Substitutions in a nanobody against a DNA specificity protein

The starting design is a nanobody that sits against a type I restriction modification DNA specificity domain-containing protein from Opitutae. Its CDR1 and CDR2 loops supply most of the contact, mainly with target loops, while CDR3 and the framework play smaller parts.

Target sequence: MAGRYKAYPEYKDSEVGWLGAIPSLWRVTALKRLCCLRTGLTPPTSNQSHYSDEETDFPWFRPEDLTEELKDSRASKYLTEAGWSMMRPVPSDSVLICCIGTIGKAGYVSCEAVTNQQITAATFRENSRYYFYVVLAARSELNESATGNVLKILNSERLGGVYFPIPPLPEQKQIARFLDHETGKIDVRDWEPAEKGEE

Starting nanobody: QVQLVETGGGLVQAGGSLRLSCATSGFTFDNYIKGWYRQAPGKERELVASIVDEDFTVYADSVKGRFTISRDNAKNTISLEMNSLKPDDTAVYYCNIRSAGDPGDENWGQGTQVTVSS

A model of the two together, with the target as the first chain:
């Protein structure tokens, strides 16, 4: 069938166990070199003036708020301006990763956000939506990098040491756009370019 | 300076109950992972129960349903209610607090002995 794109012409061993073979033009590097990582916190609960009973512009995320079933995760709790002022927000288009307890549960946010201490936010320099899907695919590797058995903890050093695949930026955008449509049907490691005959 | 002081240990008959308490001082309590660990003679220290935040608490399988961890953020205390005690629960119990984001920010108490007689 003329008009369908083929799989990549060449693959190489990434030398990273959870990745296996990757297209030869892709690179790999440690997560800490791709993003800024920021672990959240809980404002002192003894001072309820930090917390709002109503929705505000100051969303505070916890692991139960993270979802891959929606384009964006939504907070169920909000801060007041006073609570927010003691936080260090992450920007829109950040990836929120649970690093205590349910390791690797992740969500994407399209707003400024803050989180509790179980979540480490990753703000990527390149396509954050692509890397959100990489985080989802990495969940087993993130769990293997965590320590503990009763309570699993993936500290920022270990999280930042996990190796991620780096396609060229145009491909990151193409992969993210495709996976947004498929919503978790395809592991990013198995992605192939579309064939030309499918218009 | 951060200090942790355990109280409430002692000798109890099997089936009995004890309440351990850990007083802490010197910082924002809410942002730390709070836990009780135990170490029996000749064994490694193991996590018994932990509070990560208001809505996330974990227990070792061996104590689930019998032990309850709680905290009082206003008083900076961590408690462990131990019910239906078994001889296998005999150990030195330690409270622990640590930061999720800074592995060097971890603090231990000196421990309190719990002995469960058959």
């Amino acid at each position: 069938m003329a008009g369908r794109y083929k799989a990549y012409p060449e693959y190489k061993d990434s030398e990273v166990g959870w990745l296996g073979a990757i297209p030869s033009l892709w690179r790999v590097t440690a997560l800490k070199r791709l993003c800024c990582l920021r672990t959240g916190l809980t404002p002192p609960t003894s001072n309820q003036s930090h917390y709002s009973d109503e929705e505000t512009d100051f969303p505070w995320f916890r692991p139960e708020d993270l979802t891959e079933e929606l384009k964006d995760s939504r907070a169920s709790k909000y801060l007041t301006e006073a609570g927010w002022s003691m936080m260090r927000p992450v920007p829109s288009d950040s990836v929120l990763i649970c690093c205590i307890g349910t390791i690797g549960k992740a969500g994407y946010v399209s707003c400024e956000a803050v989180t509790n201490q179980q979540i480490t936010a990753a703000t990527f320099r390149e396509n954050s939506r692509y890397y959100f899907y990489v985080v989802l695919a990495a969940r087993s590797e993130l769990n293997e990098s965590a320590t503990g058995n009763v309570l699993k903890i993936l500290n920022s050093e270990r999280l930042g040491g996990v190796y991620f695949p780096i396609p060229p930026l145009p491909e990151q955008k193409q992969i993210a756009r495709f996976l947004d449509h498929e919503t978790g049907k395809i592991d990013v490691r198995d992605w192939e370019p579309a064939e030309k005959g499918e218009e | 300076q951060v200090q942790l002081v355990e109280t409430g240990g002692g000798l109890v008959q099997a089936g009995g109950s004890l309440r351990l308490s850990c007083a802490t001082s010197g910082f924002t309590f809410d942002n730390y992972i709070k836990g009780w660990y135990r170490q029996a003679p000749g064994k490694e220290r193991e996590l018994v129960a932990s509070i990560v935040d208001e809505d996330f608490t974990v227990y070792a399988d061996s104590v689930k349903g019998r032990f309850t961890i709680s905290r009082d953020n206003a008083k900076n205390t961590i408690s462990l209610e131990m019910n239906s005690l078994k001889p296998d629960d005999t150990a030195v119990y330690y409270c622990n607090i640590r930061s999720a984001g800074d592995p060097g920010d971890e603090n231990w108490g000196q421990g309190t002995q719990v002995t469960v007689s058959s």

Residues are numbered sequentially along each chain, not by an antibody scheme. CDR1 follows the target stretch from L41 to T45, and CDR2 meets target R62, I100, G101, N116 to Q118, V150 and L151. All structures and binding outcomes here come from computer prediction, with nothing measured in the lab. Each design is compared with the parent sequence, meaning the best one so far.

1. A100S changes a CDR3 alanine that rests against target I100. The substitution is predicted to be tolerated, with no real change, and is not kept. Serine only grazes target I100 and Q117, so its hydroxyl appears to add little.

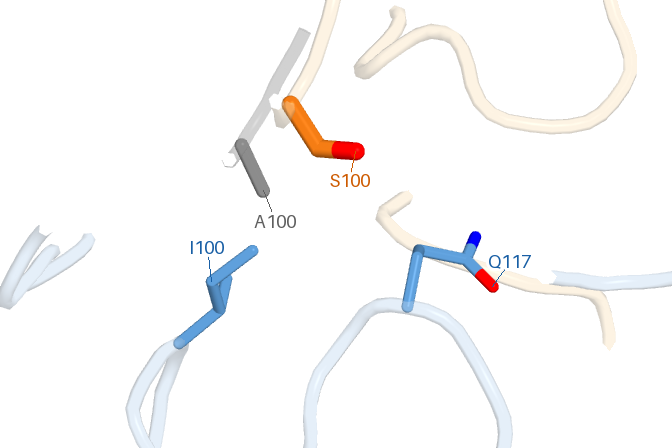
A100S beside target I100 and Q117, with the old side chain in gray, the new one in orange and target residues in blue. In every panel, a dashed line is a polar contact in that particular model; the text counts only contacts that most of the models share.

2. D30V replaces a CDR1 aspartate that lies against target T42, P44 and T45, hydrogen bonding to the side chain and backbone of T45 and, through its own backbone, to Q117. This is predicted to be damaging, so D30 stays. Valine retains only the contact with target P44, and the loss of the hydrogen bonds is the likely cost.

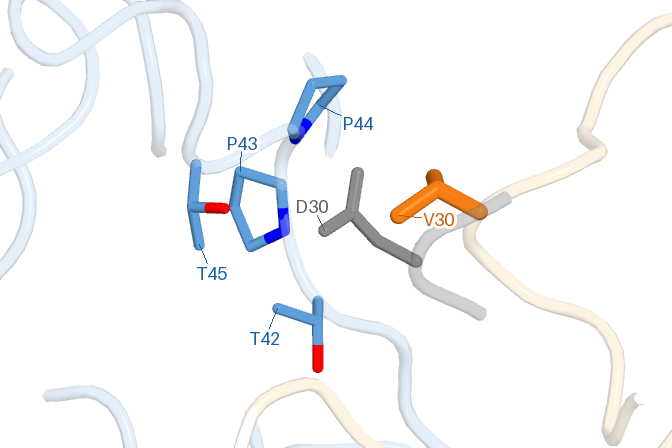
D30V with target T42, P43, P44 and T45.

3. D53S alters a CDR2 aspartate that hydrogen bonds to target N116. The change is predicted to be advantageous, and this design becomes the parent sequence. Serine bonds to target Q118 instead. A small, neutral hydroxyl may suit this cluster of amide side chains better than a charged group, which is costly to remove from water.

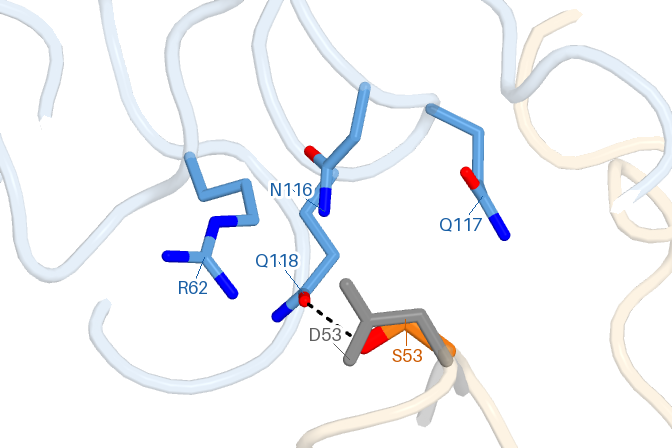
D53S with target R62, N116, Q117 and Q118.

4. T28D puts a negative charge at a nanobody position with no stable contact to the target. It is predicted to be advantageous and joins D53S in the parent sequence. Aspartate makes no lasting contact either, so the contacts do not explain the gain.

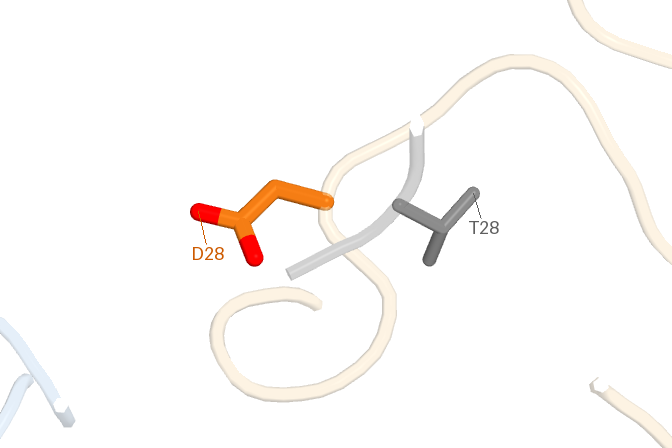
T28D, with no target residue close enough to be drawn.

5. F56Y adds a hydroxyl to a CDR2 ring that lies against target G101 and Q118. Tyrosine is predicted to be tolerated but no better, and F56 remains. The new ring touches the same residues, which suggests that the aromatic surface does the work.

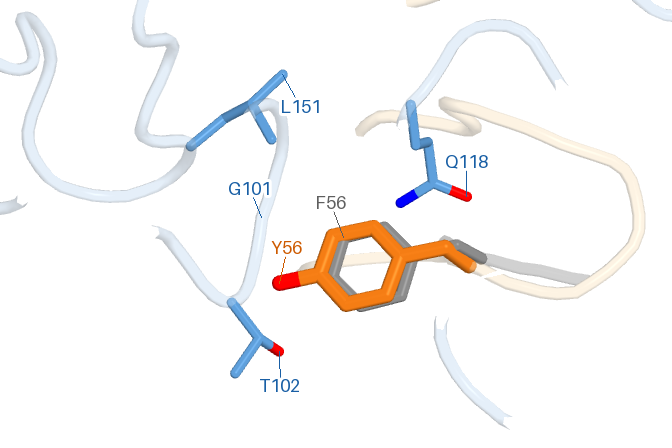
F56Y with target G101, T102, Q118 and L151.

6. S53L exchanges the serine bonded to target Q118 for a larger, nonpolar residue. The substitution is predicted to be severely damaging and is dropped. Leucine touches target T42 and Q117, but the bond to Q118 is gone. Neighbouring nanobody V52 also loses its contact with target I100 and its backbone bond to Q117, so the bulk probably unsettles this part of CDR2.

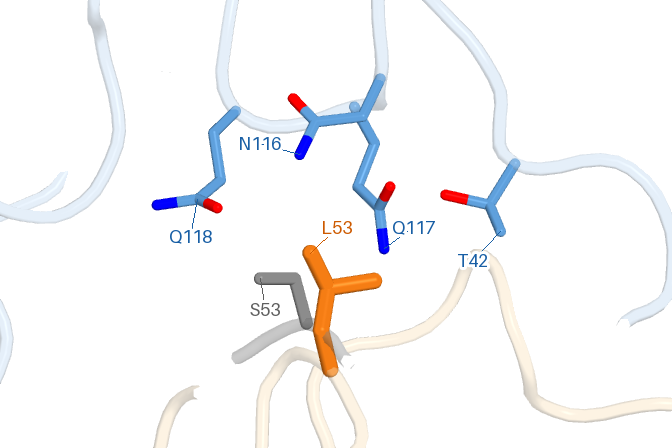
S53L with target T42, N116, Q117 and Q118.

7. D55N neutralizes a CDR2 aspartate that forms a salt bridge with target R62 while sitting near the negatively charged E64. Predicted to be damaging, it leaves the parent sequence unchanged. Asparagine hydrogen bonds to target E64, but the salt bridge was apparently worth more than this bond and any relief from repulsion.

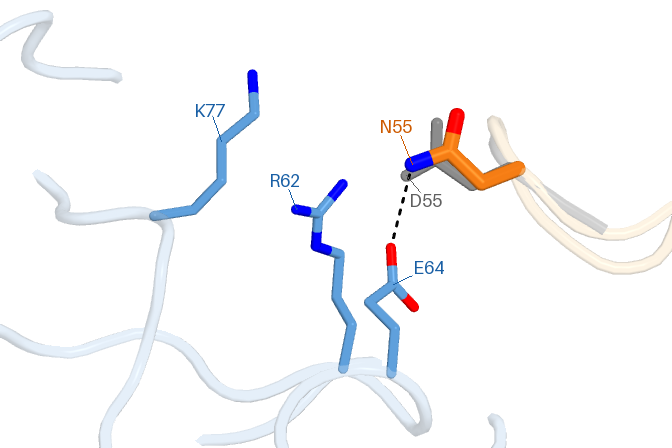
D55N with target R62, E64 and K77.

8. D55W places a large aromatic group where the same aspartate pairs with target R62. This substitution is predicted to be severely damaging, and D55 stays. Tryptophan leans against target W60, R62 and K77, while nanobody I33 loses touch with target I100, and nanobody A100 with target Q117. The added surface seems a poor trade for the charge pair.

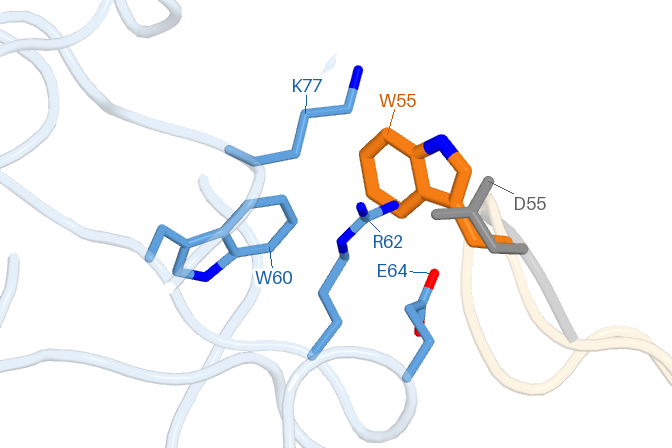
D55W with target W60, R62, E64 and K77.

9. S50R introduces a long, positive side chain at a CDR2 serine that just brushes target L151. The effect is predicted to be strongly damaging, so serine is retained. Arginine makes only glancing contact with target L151 and I153. A bulky charged group is probably hard to accommodate beside these hydrophobic residues.

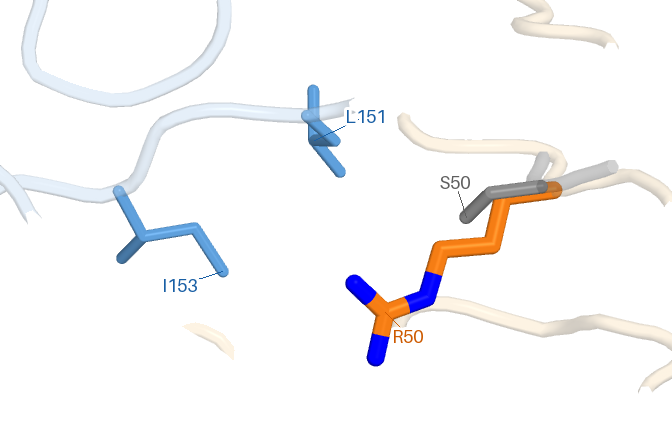
S50R with target L151 and I153.

10. I33V trims a CDR1 isoleucine that rests on target I100. The shorter residue is predicted to be damaging and is not adopted. Valine scarcely reaches target I100 and L151, likely leaving this hydrophobic patch underfilled.

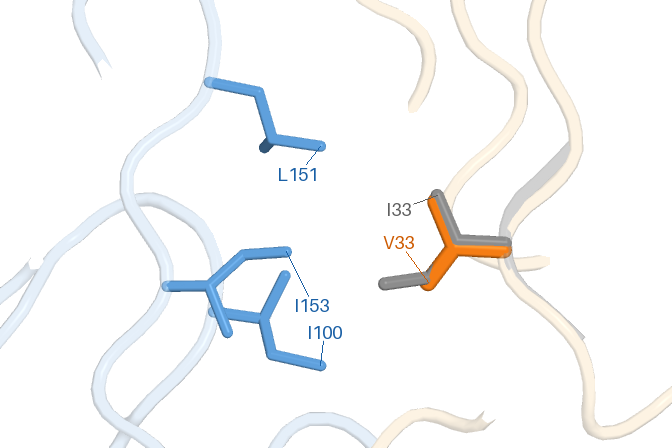
I33V with target I100, L151 and I153.

11. N31E replaces a CDR1 asparagine that touches target L41 and T42 and hydrogen bonds to the T42 backbone. Glutamate is predicted to be damaging, and N31 remains. Only the contact with target L41 survives at this position, and nanobody D30 loses its backbone bond to target Q117. Asparagine's amide can donate a hydrogen bond where a carboxylate cannot, which may account for the difference.

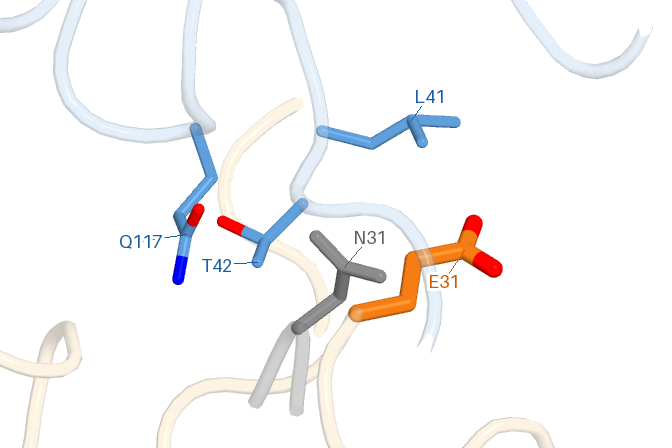
N31E with target L41, T42 and Q117.

12. S50T adds a methyl group to the serine that skims target L151. It is predicted to be tolerated, about level with the parent sequence, and is not carried forward. Threonine sits more firmly against target L151 without evident benefit. Taken with the arginine result, this suggests room for a modest, neutral addition.

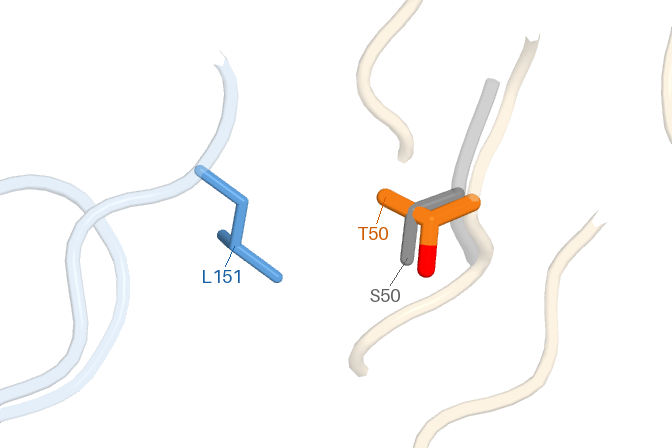
S50T with target L151.

13. G101Q gives a side chain to a nanobody CDR3 glycine that only faintly contacts target T39. The substitution is predicted to be advantageous and enters the parent sequence. Glutamine lies against target T39 and N155 and hydrogen bonds to the backbone and side chain of S156. Reaching these polar partners is the likely source of the gain. Meanwhile, nanobody I33 shifts from target I100 toward L151, and nanobody A100 loses contact with target Q117.

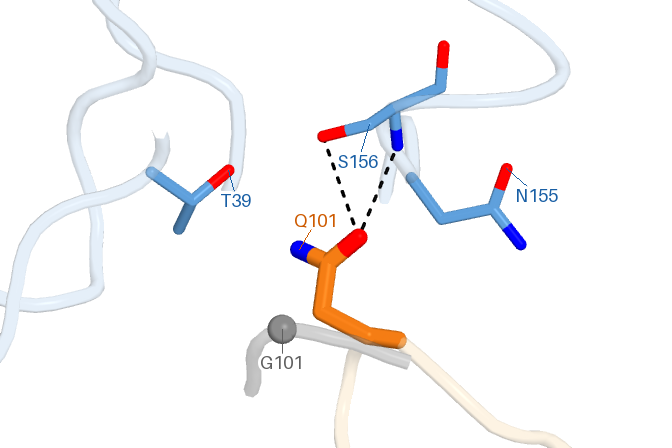
G101Q with target T39, N155 and S156.

14. A100F puts an aromatic ring on the CDR3 alanine next to target I100. This is predicted to be damaging, so alanine stays. Phenylalanine touches target I100 and Q117, and nanobody Q101 gains a hydrogen bond to target T39. These added contacts do not explain the decline.

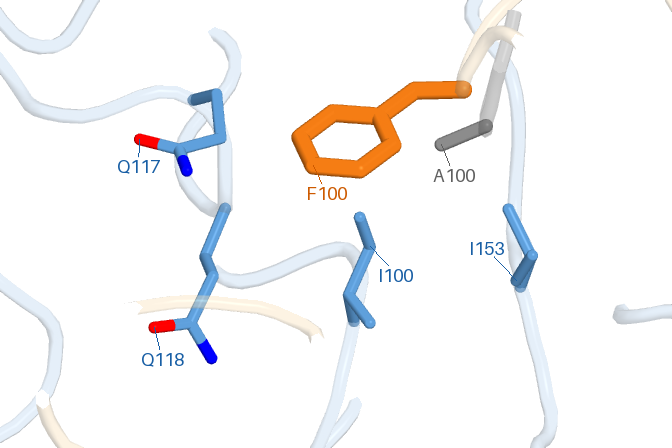
A100F with target I100, Q117, Q118 and I153.

15. I33F enlarges the CDR1 isoleucine, which now sits against target L151 and I153. The change is predicted to be severely damaging and is not kept. The ring reaches target I100 as well, but nanobody V52 and A100 both lose contact with that residue, and nanobody Q101 trades its bond to the target S156 backbone for one to the G40 backbone. Phenylalanine probably crowds its neighbours out of place.

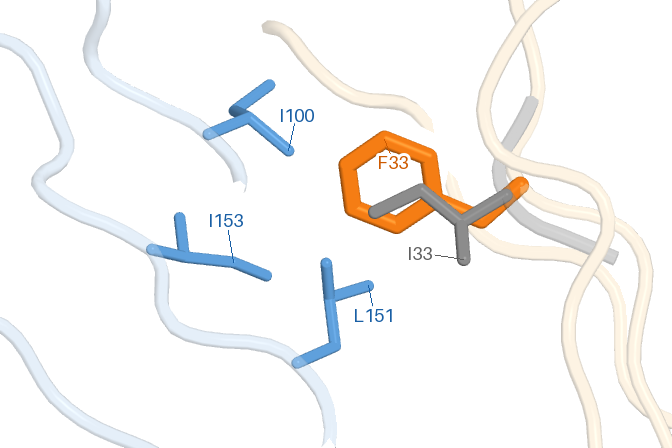
I33F with target I100, L151 and I153.

The best design overall is T28D+D53S+G101Q. It is predicted to bind far better than the starting nanobody, and its interface is modelled with confidence.

Final nanobody: QVQLVETGGGLVQAGGSLRLSCATSGFDFDNYIKGWYRQAPGKERELVASIVSEDFTVYADSVKGRFTISRDNAKNTISLEMNSLKPDDTAVYYCNIRSAQDPGDENWGQGTQVTVSS

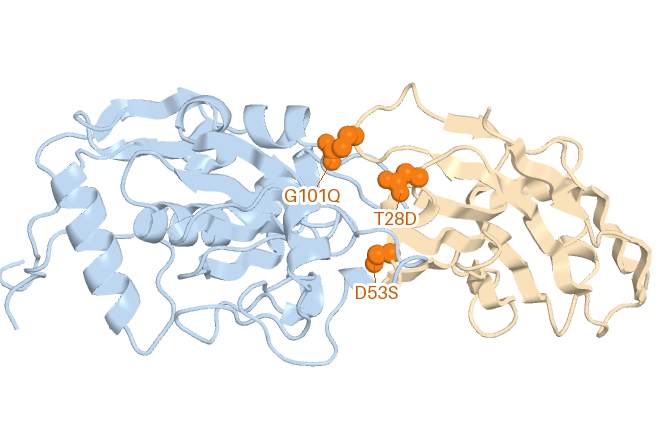
The whole final complex, with the target in pale blue, the nanobody in pale orange and the side chains of T28D, D53S and G101Q as orange spheres.

Against this target, the predictions favor well-placed polar side chains around a snug hydrophobic patch. In CDR1, D30 and N31 hydrogen bond to the target loop around T42 and T45, helped by framework N73. CDR2 does best with a small polar residue at 53 for target Q118 and a negative charge at 55 for target R62. In CDR3, glutamine at 101 reaches target S156. Aspartate at nanobody position 28 is also favored, for reasons that remain unclear.

The nonpolar contacts come from nanobody I33, L47, V52, V58 and A100, which together cover target I100, V150, L151 and I153, and from phenylalanine or tyrosine at 56, beside target G101 and Q118. The predictions favor keeping nanobody position 33 the size of isoleucine and positions 50, 53 and 100 small. They argue against giving up the CDR1 hydrogen bonds or the salt bridge, and against large aromatic residues at 33, 55 or 100, even where these touch more of the target.